Mutating a minibinder against a TrmH family RNA methyltransferase

The target was a TrmH family RNA methyltransferase from Actinomycetes.

Target sequence: MDTLQRRSIVVIAHNLRSVHNVGSLLRTGEVFAIDSVHVTGFTPYPAHPGDERDPKLRDRQTRQMAKAAAGAERTMPFERHPDVFALLDALGHKGYTVAGLEIDPEAVTLTGYTPPSKVALLLGDEVSGITPELRERCDVLLRIPTYGRKEALNVSVAAGIALHSLREGGASG

Starting binder: QLPPKPLDPKQVTGILNYLIELSKEDKEKAKEFAKEFKKLVKESGEEVDLKFVEDAIEIILNN

Folding the sequences together gives this model.
Amino acid sequence: MDTLQRRSIVVIAHNLRSVHNVGSLLRTGEVFAIDSVHVTGFTPYPAHPGDERDPKLRDRQTRQMAKAAAGAERTMPFERHPDVFALLDALGHKGYTVAGLEIDPEAVTLTGYTPPSKVALLLGDEVSGITPELRERCDVLLRIPTYGRKEALNVSVAAGIALHSLREGGASG
Amino acid sequence: QLPPKPLDPKQVTGILNYLIELSKEDKEKAKEFAKEFKKLVKESGEEVDLKFVEDAIEIILNN
Repeated sequence: MDTLQRRSIVVIAHNLRSVHNVGSLLRTGEVFAIDSVHVTGFTPYPAHPGDERDPKLRDRQTRQMAKAAAGAERTMPFERHPDVFALLDALGHKGYTVAGLEIDPEAVTLTGYTPPSKVALLLGDEVSGITPELRERCDVLLRIPTYGRKEALNVSVAAGIALHSLREGGASG
Repeated sequence: QLPPKPLDPKQVTGILNYLIELSKEDKEKAKEFAKEFKKLVKESGEEVDLKFVEDAIEIILNN
């Protein structure tokens, strides 16, 4: 990989509910060679060394996740960060731009956005989205233009579109 | 401190976020709060997925 053309991209999966969506996100992140998926809040995550969750829950979620992740649950780096605000502070100190993915009509369109060299893509709860407090911590809010009657994409699908765009760097390569 | 009204999905997220903060300050109170929250969810019927709530609580209390 050419270092000049490879942005540092991480995903923050904050309070995702669906084990399937997390699995899909891990697969998508692996395909686009992002640096890590940071799971925060109550987002489910695959089994890992030192996991103290109830083994029945741990194994069930890992099996469910593997169906969508197709092996990426073992190969895509992920980190647990229970406190999303502490994570945002740490990423800011490392020079990451925090980009929240939302359906807000005031957000910058993804197609018109030129990503910086370090981007953290923030995804929120499938039901509630990104809270106002978290939106205030985002350096930019991004939206995917839509043309149909449905208001929102599935979060893992939206993340895939956004990651493709961020990886491509605004088209000029 | 639980709401007295029927739960909806946004309230569930809010209660889970409160539990996250409580677990940082007093894990034993967080465990007791989680027990009461699970009871409320069981009594609220079909609007809230009990298995999701139980799984989320397990993740939170293992922080």

All structures and outcomes here came from computed predictions, not from measurements.

The first step put arginine in place of Ile59, a residue in the binder's third helix that rested against the target's Phe42, Pro44 and Tyr45. The mutation was expected to hurt, so the starting design remained the running best. Arginine kept those neighbours, reached target Thr43, and hydrogen-bonded to the target's Gln61 and Phe42 backbone, while binder Thr13 also met Phe42. The added contacts probably did not repay the cost of putting a charge on a largely nonpolar patch.

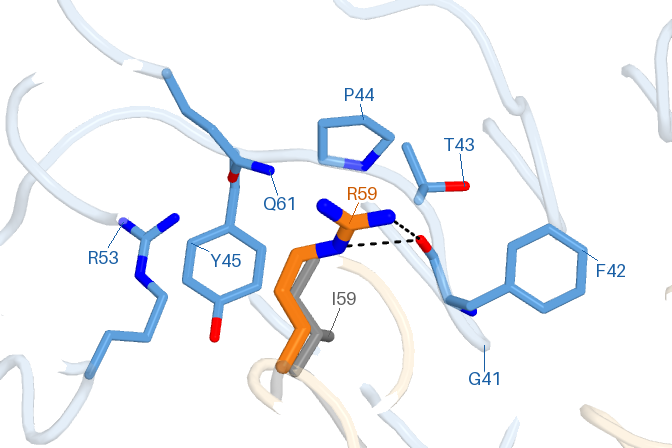
Arginine (orange) in place of Ile59 (gray), with target residues including Phe42, Tyr45 and Gln61 in blue. Each close-up shows one of several predicted models, with close polar atoms joined by dashes; some don't hold up in repeat predictions, and the text doesn't count them.

Next came aspartate in place of Ala56, which lay against target Phe42 from the same helix. This was expected to hurt badly. No reliable binding arrangement emerged, plausibly because a carboxylate would have to shed water to sit against the aromatic ring.

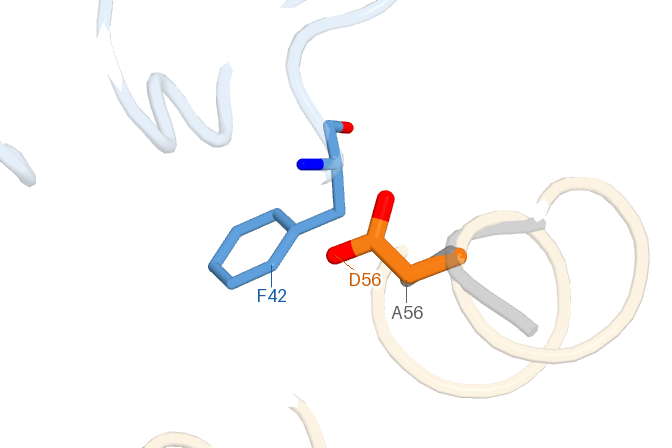
Aspartate in place of Ala56, overlaid on the earlier pose beside target Phe42.

In the first helix, valine was tried in place of Ile20, which touched target Gly41. It was expected to hurt. Valine made no lasting contact with the target, suggesting that isoleucine's extra carbon was needed to reach a surface with no side chain of its own.

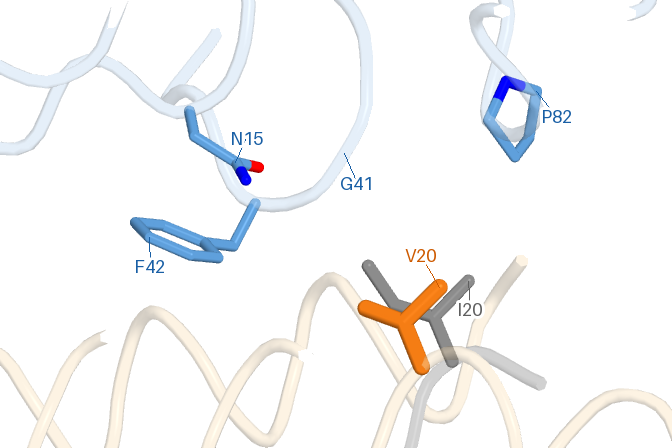
Valine in place of Ile20, near target Asn15, Gly41 and Phe42.

One turn away, isoleucine went in place of Leu16, another neighbour of target Phe42. The swap was expected to hurt severely, and the binder could no longer be placed with confidence. Size and hydrophobicity hardly changed, so branching closer to the backbone may have spoiled the fit.

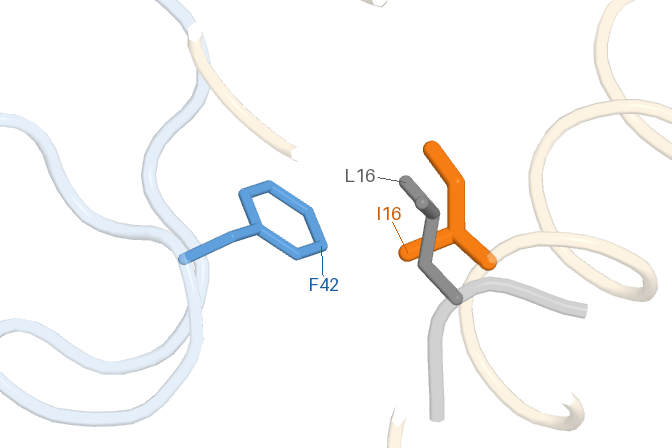
Isoleucine in place of Leu16, beside target Phe42.

The following step put tyrosine in place of Leu16, again at the contact with target Phe42. It too was expected to hurt greatly. There was no dependable complex to inspect, but a rigid ring may have been too bulky for the space leucine filled.

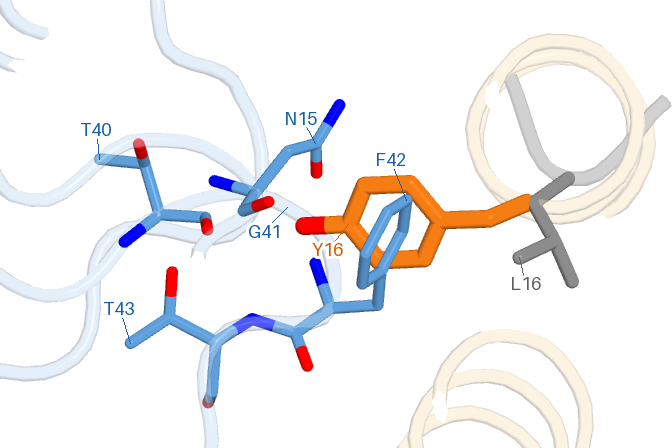
Tyrosine in place of Leu16, overlaid on the earlier pose near target Asn15, Gly41 and Phe42.

Lysine in place of Leu16 then offered target Phe42 a flexible, charged chain. This was expected to hurt heavily, and the docking was uncertain. Together, the substitutions suggested that the site needed both leucine's shape and its nonpolar character.

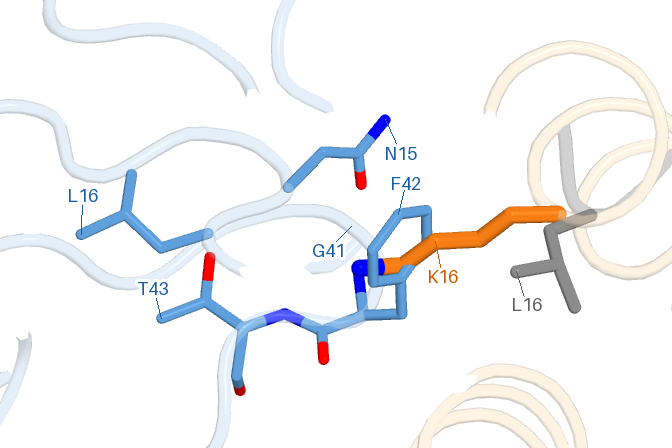
Lysine in place of binder Leu16, overlaid on the earlier pose near target Gly41, Phe42 and Thr43.

At the end of the third helix, serine went in place of Asn62, which leaned on the target's Glu52 and Arg53. This mutation was expected to help and joined the running best. Serine only grazed those residues and the target's Tyr45 and Arg80. Its own contacts did not explain the gain, though a smaller side chain may have let the helix end settle, since the backbone of binder Ile59 now hydrogen-bonded to target Arg80.

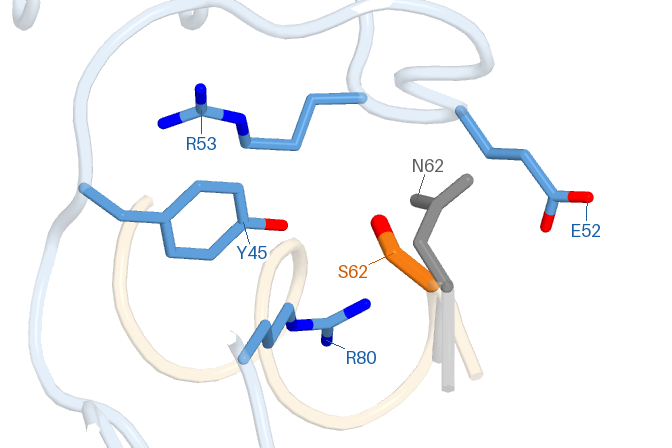
Serine in place of Asn62, with target Tyr45, Glu52, Arg53 and Arg80.

On that background came proline in place of Ile59, which had this backbone bond as well as its contacts with target Phe42, Pro44 and Tyr45. Proline was expected to hurt badly and gave no trustworthy pose. Lacking a backbone amide hydrogen, it probably disturbed the helix as well as the packing.

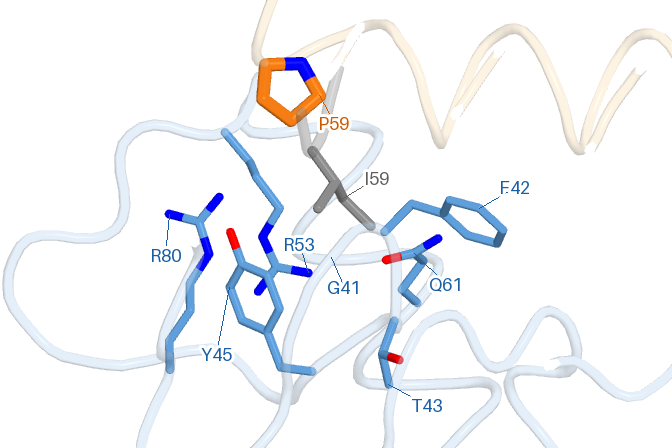
Proline in place of Ile59, overlaid on the earlier pose near target Phe42, Tyr45 and Arg80.

Valine in place of Ile59 shortened the side chain facing the same target patch. It was expected to hurt. Valine retained the target's Phe42, Tyr45 and Arg80 as partners but lost Pro44, so isoleucine's full length seemed to matter.

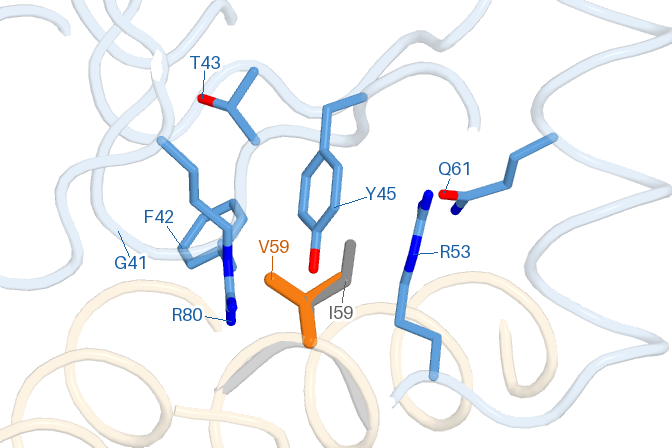
Valine in place of Ile59, with target Phe42, Tyr45 and Arg80.

Another step set lysine in place of Ile59, opposite target Phe42, Pro44 and Tyr45. This one was expected to hurt severely, with no convincing complex predicted. Burying a charge was again the likely problem, and lysine may have been less able than arginine to offset it with hydrogen bonds.

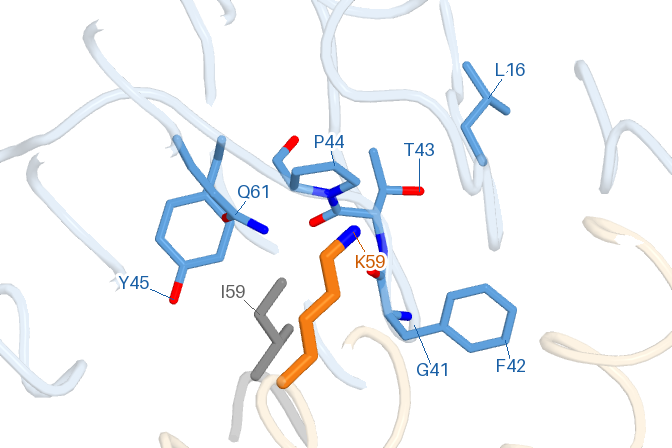
Lysine in place of Ile59, overlaid on the earlier pose near target Phe42, Pro44 and Tyr45.

Earlier in the third helix, aspartate went in place of Phe52, whose ring lay against the target's Arg17 and Phe42. The change was expected to hurt greatly, and the binding mode was unresolved. Aspartate could in principle pair with arginine, but the broad aromatic surface apparently mattered more.

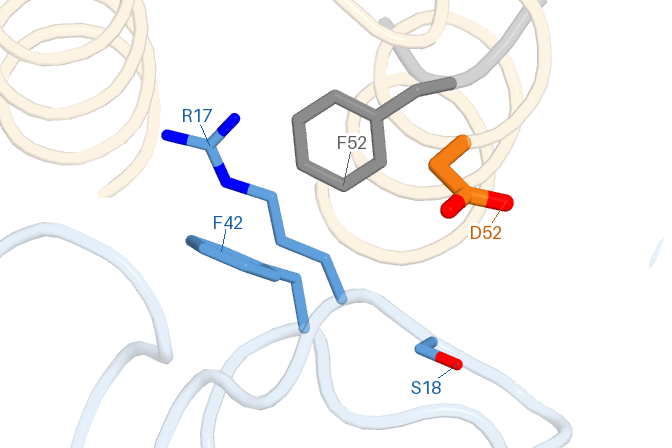
Aspartate in place of Phe52, with target Arg17, Ser18 and Phe42.

Lysine in place of Leu16, beside target Phe42, was then repeated with Ser62 present in the binder. Once more it was expected to hurt heavily and yielded no reliable placement. The distant serine evidently did nothing to accommodate a charge here.

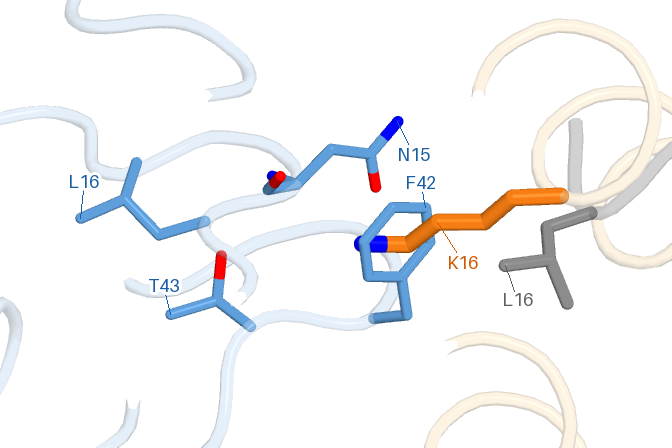
Lysine in place of binder Leu16, overlaid on the earlier pose near target Asn15, Phe42 and Thr43.

The next step put tyrosine in place of Asn17, a first-helix residue hydrogen-bonded to target Asn15. It was expected to help and was carried forward with Ser62. The ring lay against the target's Phe42 and Thr131, and the tyrosine hydrogen-bonded to target Asp125. Meanwhile, binder Pro9 lost its contacts with target Arg17 and Val127, and binder Thr13 gave up its bond to Asp125. Nonpolar packing combined with a far-reaching polar tip probably outweighed those losses.

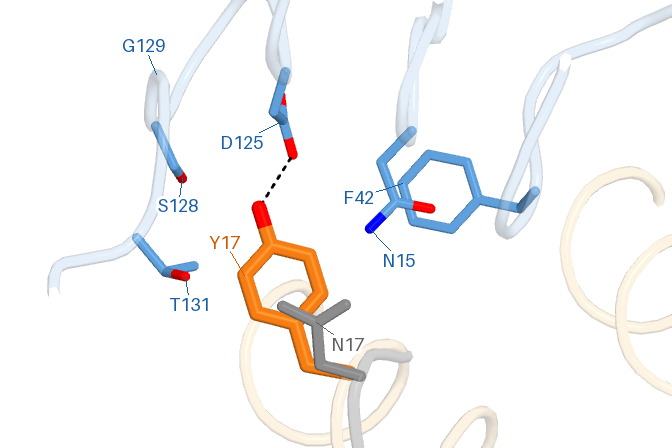
Tyrosine in place of Asn17, with target Asn15, Phe42, Asp125 and Thr131.

Farther along that helix, tyrosine went in place of Lys24, which formed a salt bridge with target Asp83. Here it was expected to hurt badly. The binder adopted a different pose, in which the new ring merely brushed target Arg17. The charge pair may have been important for setting the binder's orientation.

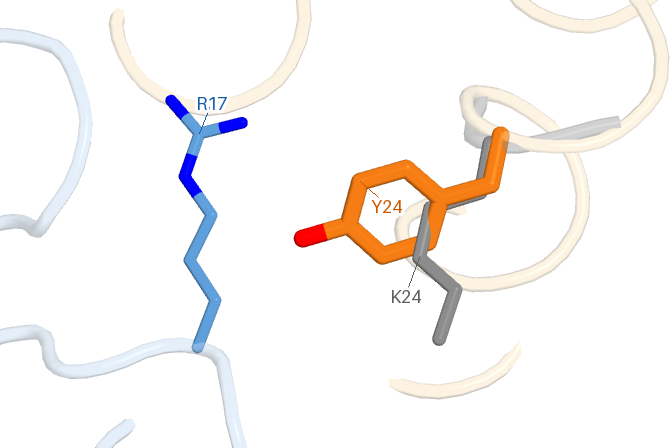
Tyrosine in place of Lys24 near target Arg17, with the old binder overlaid on the new pose.

Tyrosine was also tried in place of Asp55, a third-helix residue that touched target Leu57 and formed a salt bridge with target Arg60. The mutation was expected to hurt severely and left the binder's position in doubt. Losing the charge pair was a likely cause, although the added bulk could have contributed.

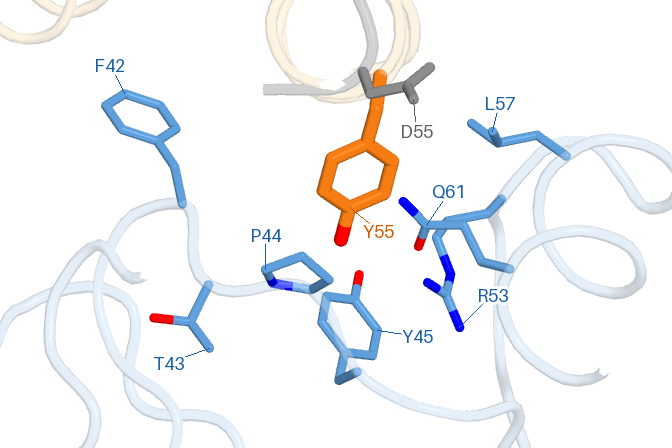
Tyrosine in place of Asp55, with target Tyr45, Arg53, Leu57 and Gln61.

Serine in place of Ala56 added a hydroxyl next to target Phe42. It was expected to make little difference, and the running best kept alanine. Serine preserved the contact, presumably because it was small and uncharged.

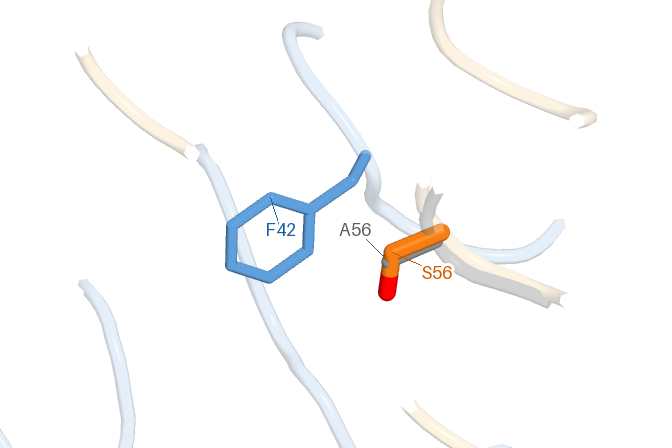
Serine in place of Ala56, beside target Phe42.

Glutamine in place of Ala56 brought a longer chain to the same target ring. That was expected to hurt. Glutamine touched Phe42 and hydrogen-bonded to its backbone, but the binder shifted. Its Pro9 and Val12 picked up target Arg17 and its Lys10 met target Val127, while its Tyr17 lost target Asp125 and Thr131 and its Lys24 no longer pressed against target Asp83. Making room for glutamine seemed to cost better contacts than it created.

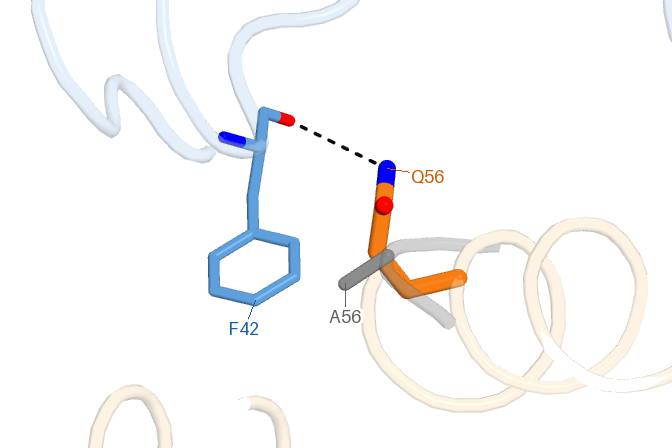
Glutamine in place of Ala56, beside target Phe42.

Then came lysine in place of Glu58, a third-helix residue that lay against the target's Asp54 and Leu57 and hydrogen-bonded to the Asp54 backbone. Reversing the charge was expected to hurt greatly, and no credible pose resulted. Lysine probably could not reproduce that bond and may have been repelled by the target's nearby Arg53 and Arg60.

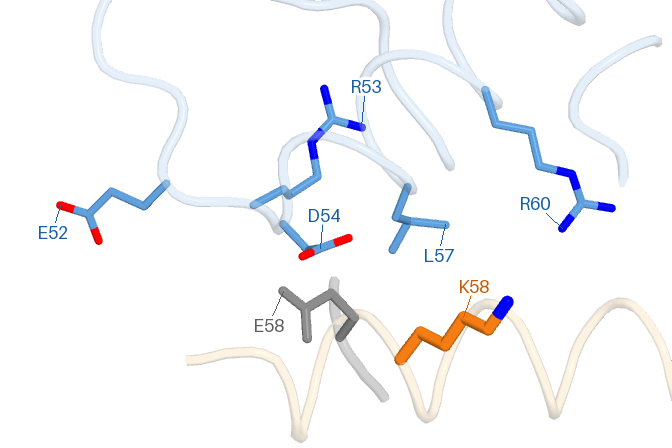
Lysine in place of Glu58, with target Arg53, Asp54, Leu57 and Arg60.

At the binder's C terminus, glutamine went in place of Asn63, which hydrogen-bonded to target Arg80 and touched target Pro82. This was expected to help, and it was kept. Glutamine stayed against Pro82 without the hydrogen bond, while binder Ser62 settled against target Glu52. The tail may have fitted more comfortably, but the contacts offered no clear explanation.

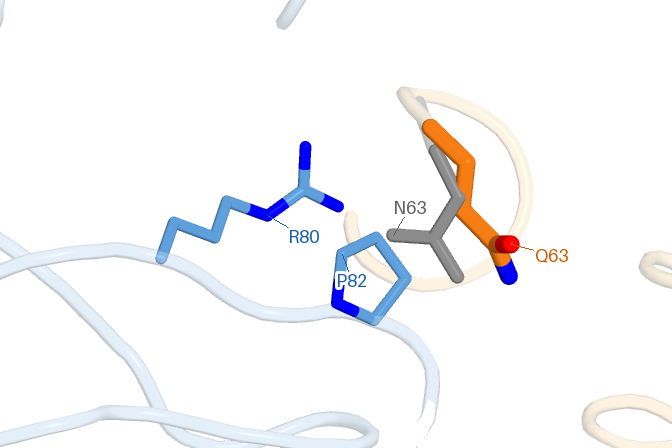
Glutamine in place of Asn63, with target Arg80 and Pro82.

The overall best design carried tyrosine in place of Asn17, serine in place of Asn62 and glutamine in place of Asn63. Together these were expected to help greatly relative to the start, and the interface was predicted with confidence.

Final binder: QLPPKPLDPKQVTGILYYLIELSKEDKEKAKEFAKEFKKLVKESGEEVDLKFVEDAIEIILSQ

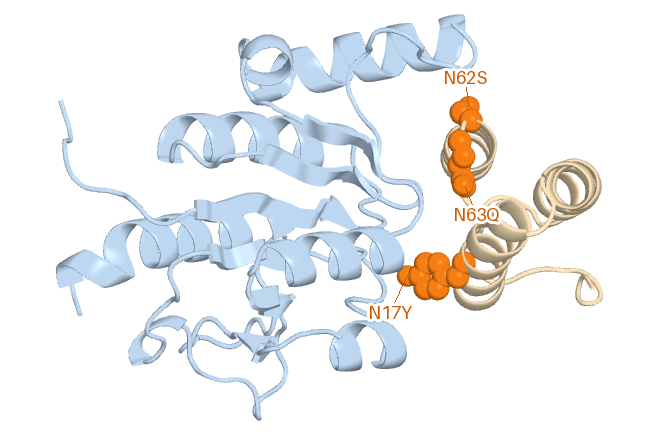
The final complex, with the target in pale blue, the binder in pale orange and the mutated side chains as orange spheres.

The predictions favored a closely fitted nonpolar cluster around the target's Phe42, built from binder Leu16, Tyr17, Phe52, Ala56, Ile59 and Ile60, with Ile20 covering target Gly41. Among the residues tried, the binder did best with leucine at 16, isoleucine at 20 and 59, phenylalanine at 52 and something small and neutral at 56. Tyrosine at 17 linked this cluster to target Asp125.

Around that core, they favored keeping binder Lys24 opposite target Asp83, binder Asp55 opposite target Arg60 and binder Glu58 against the target's Asp54 backbone, with serine and glutamine ending the chain. The things to avoid were charges in the cluster, shortened or reshaped aliphatic side chains, extra bulk at 56, proline in the third helix and loss of the flanking salt bridges.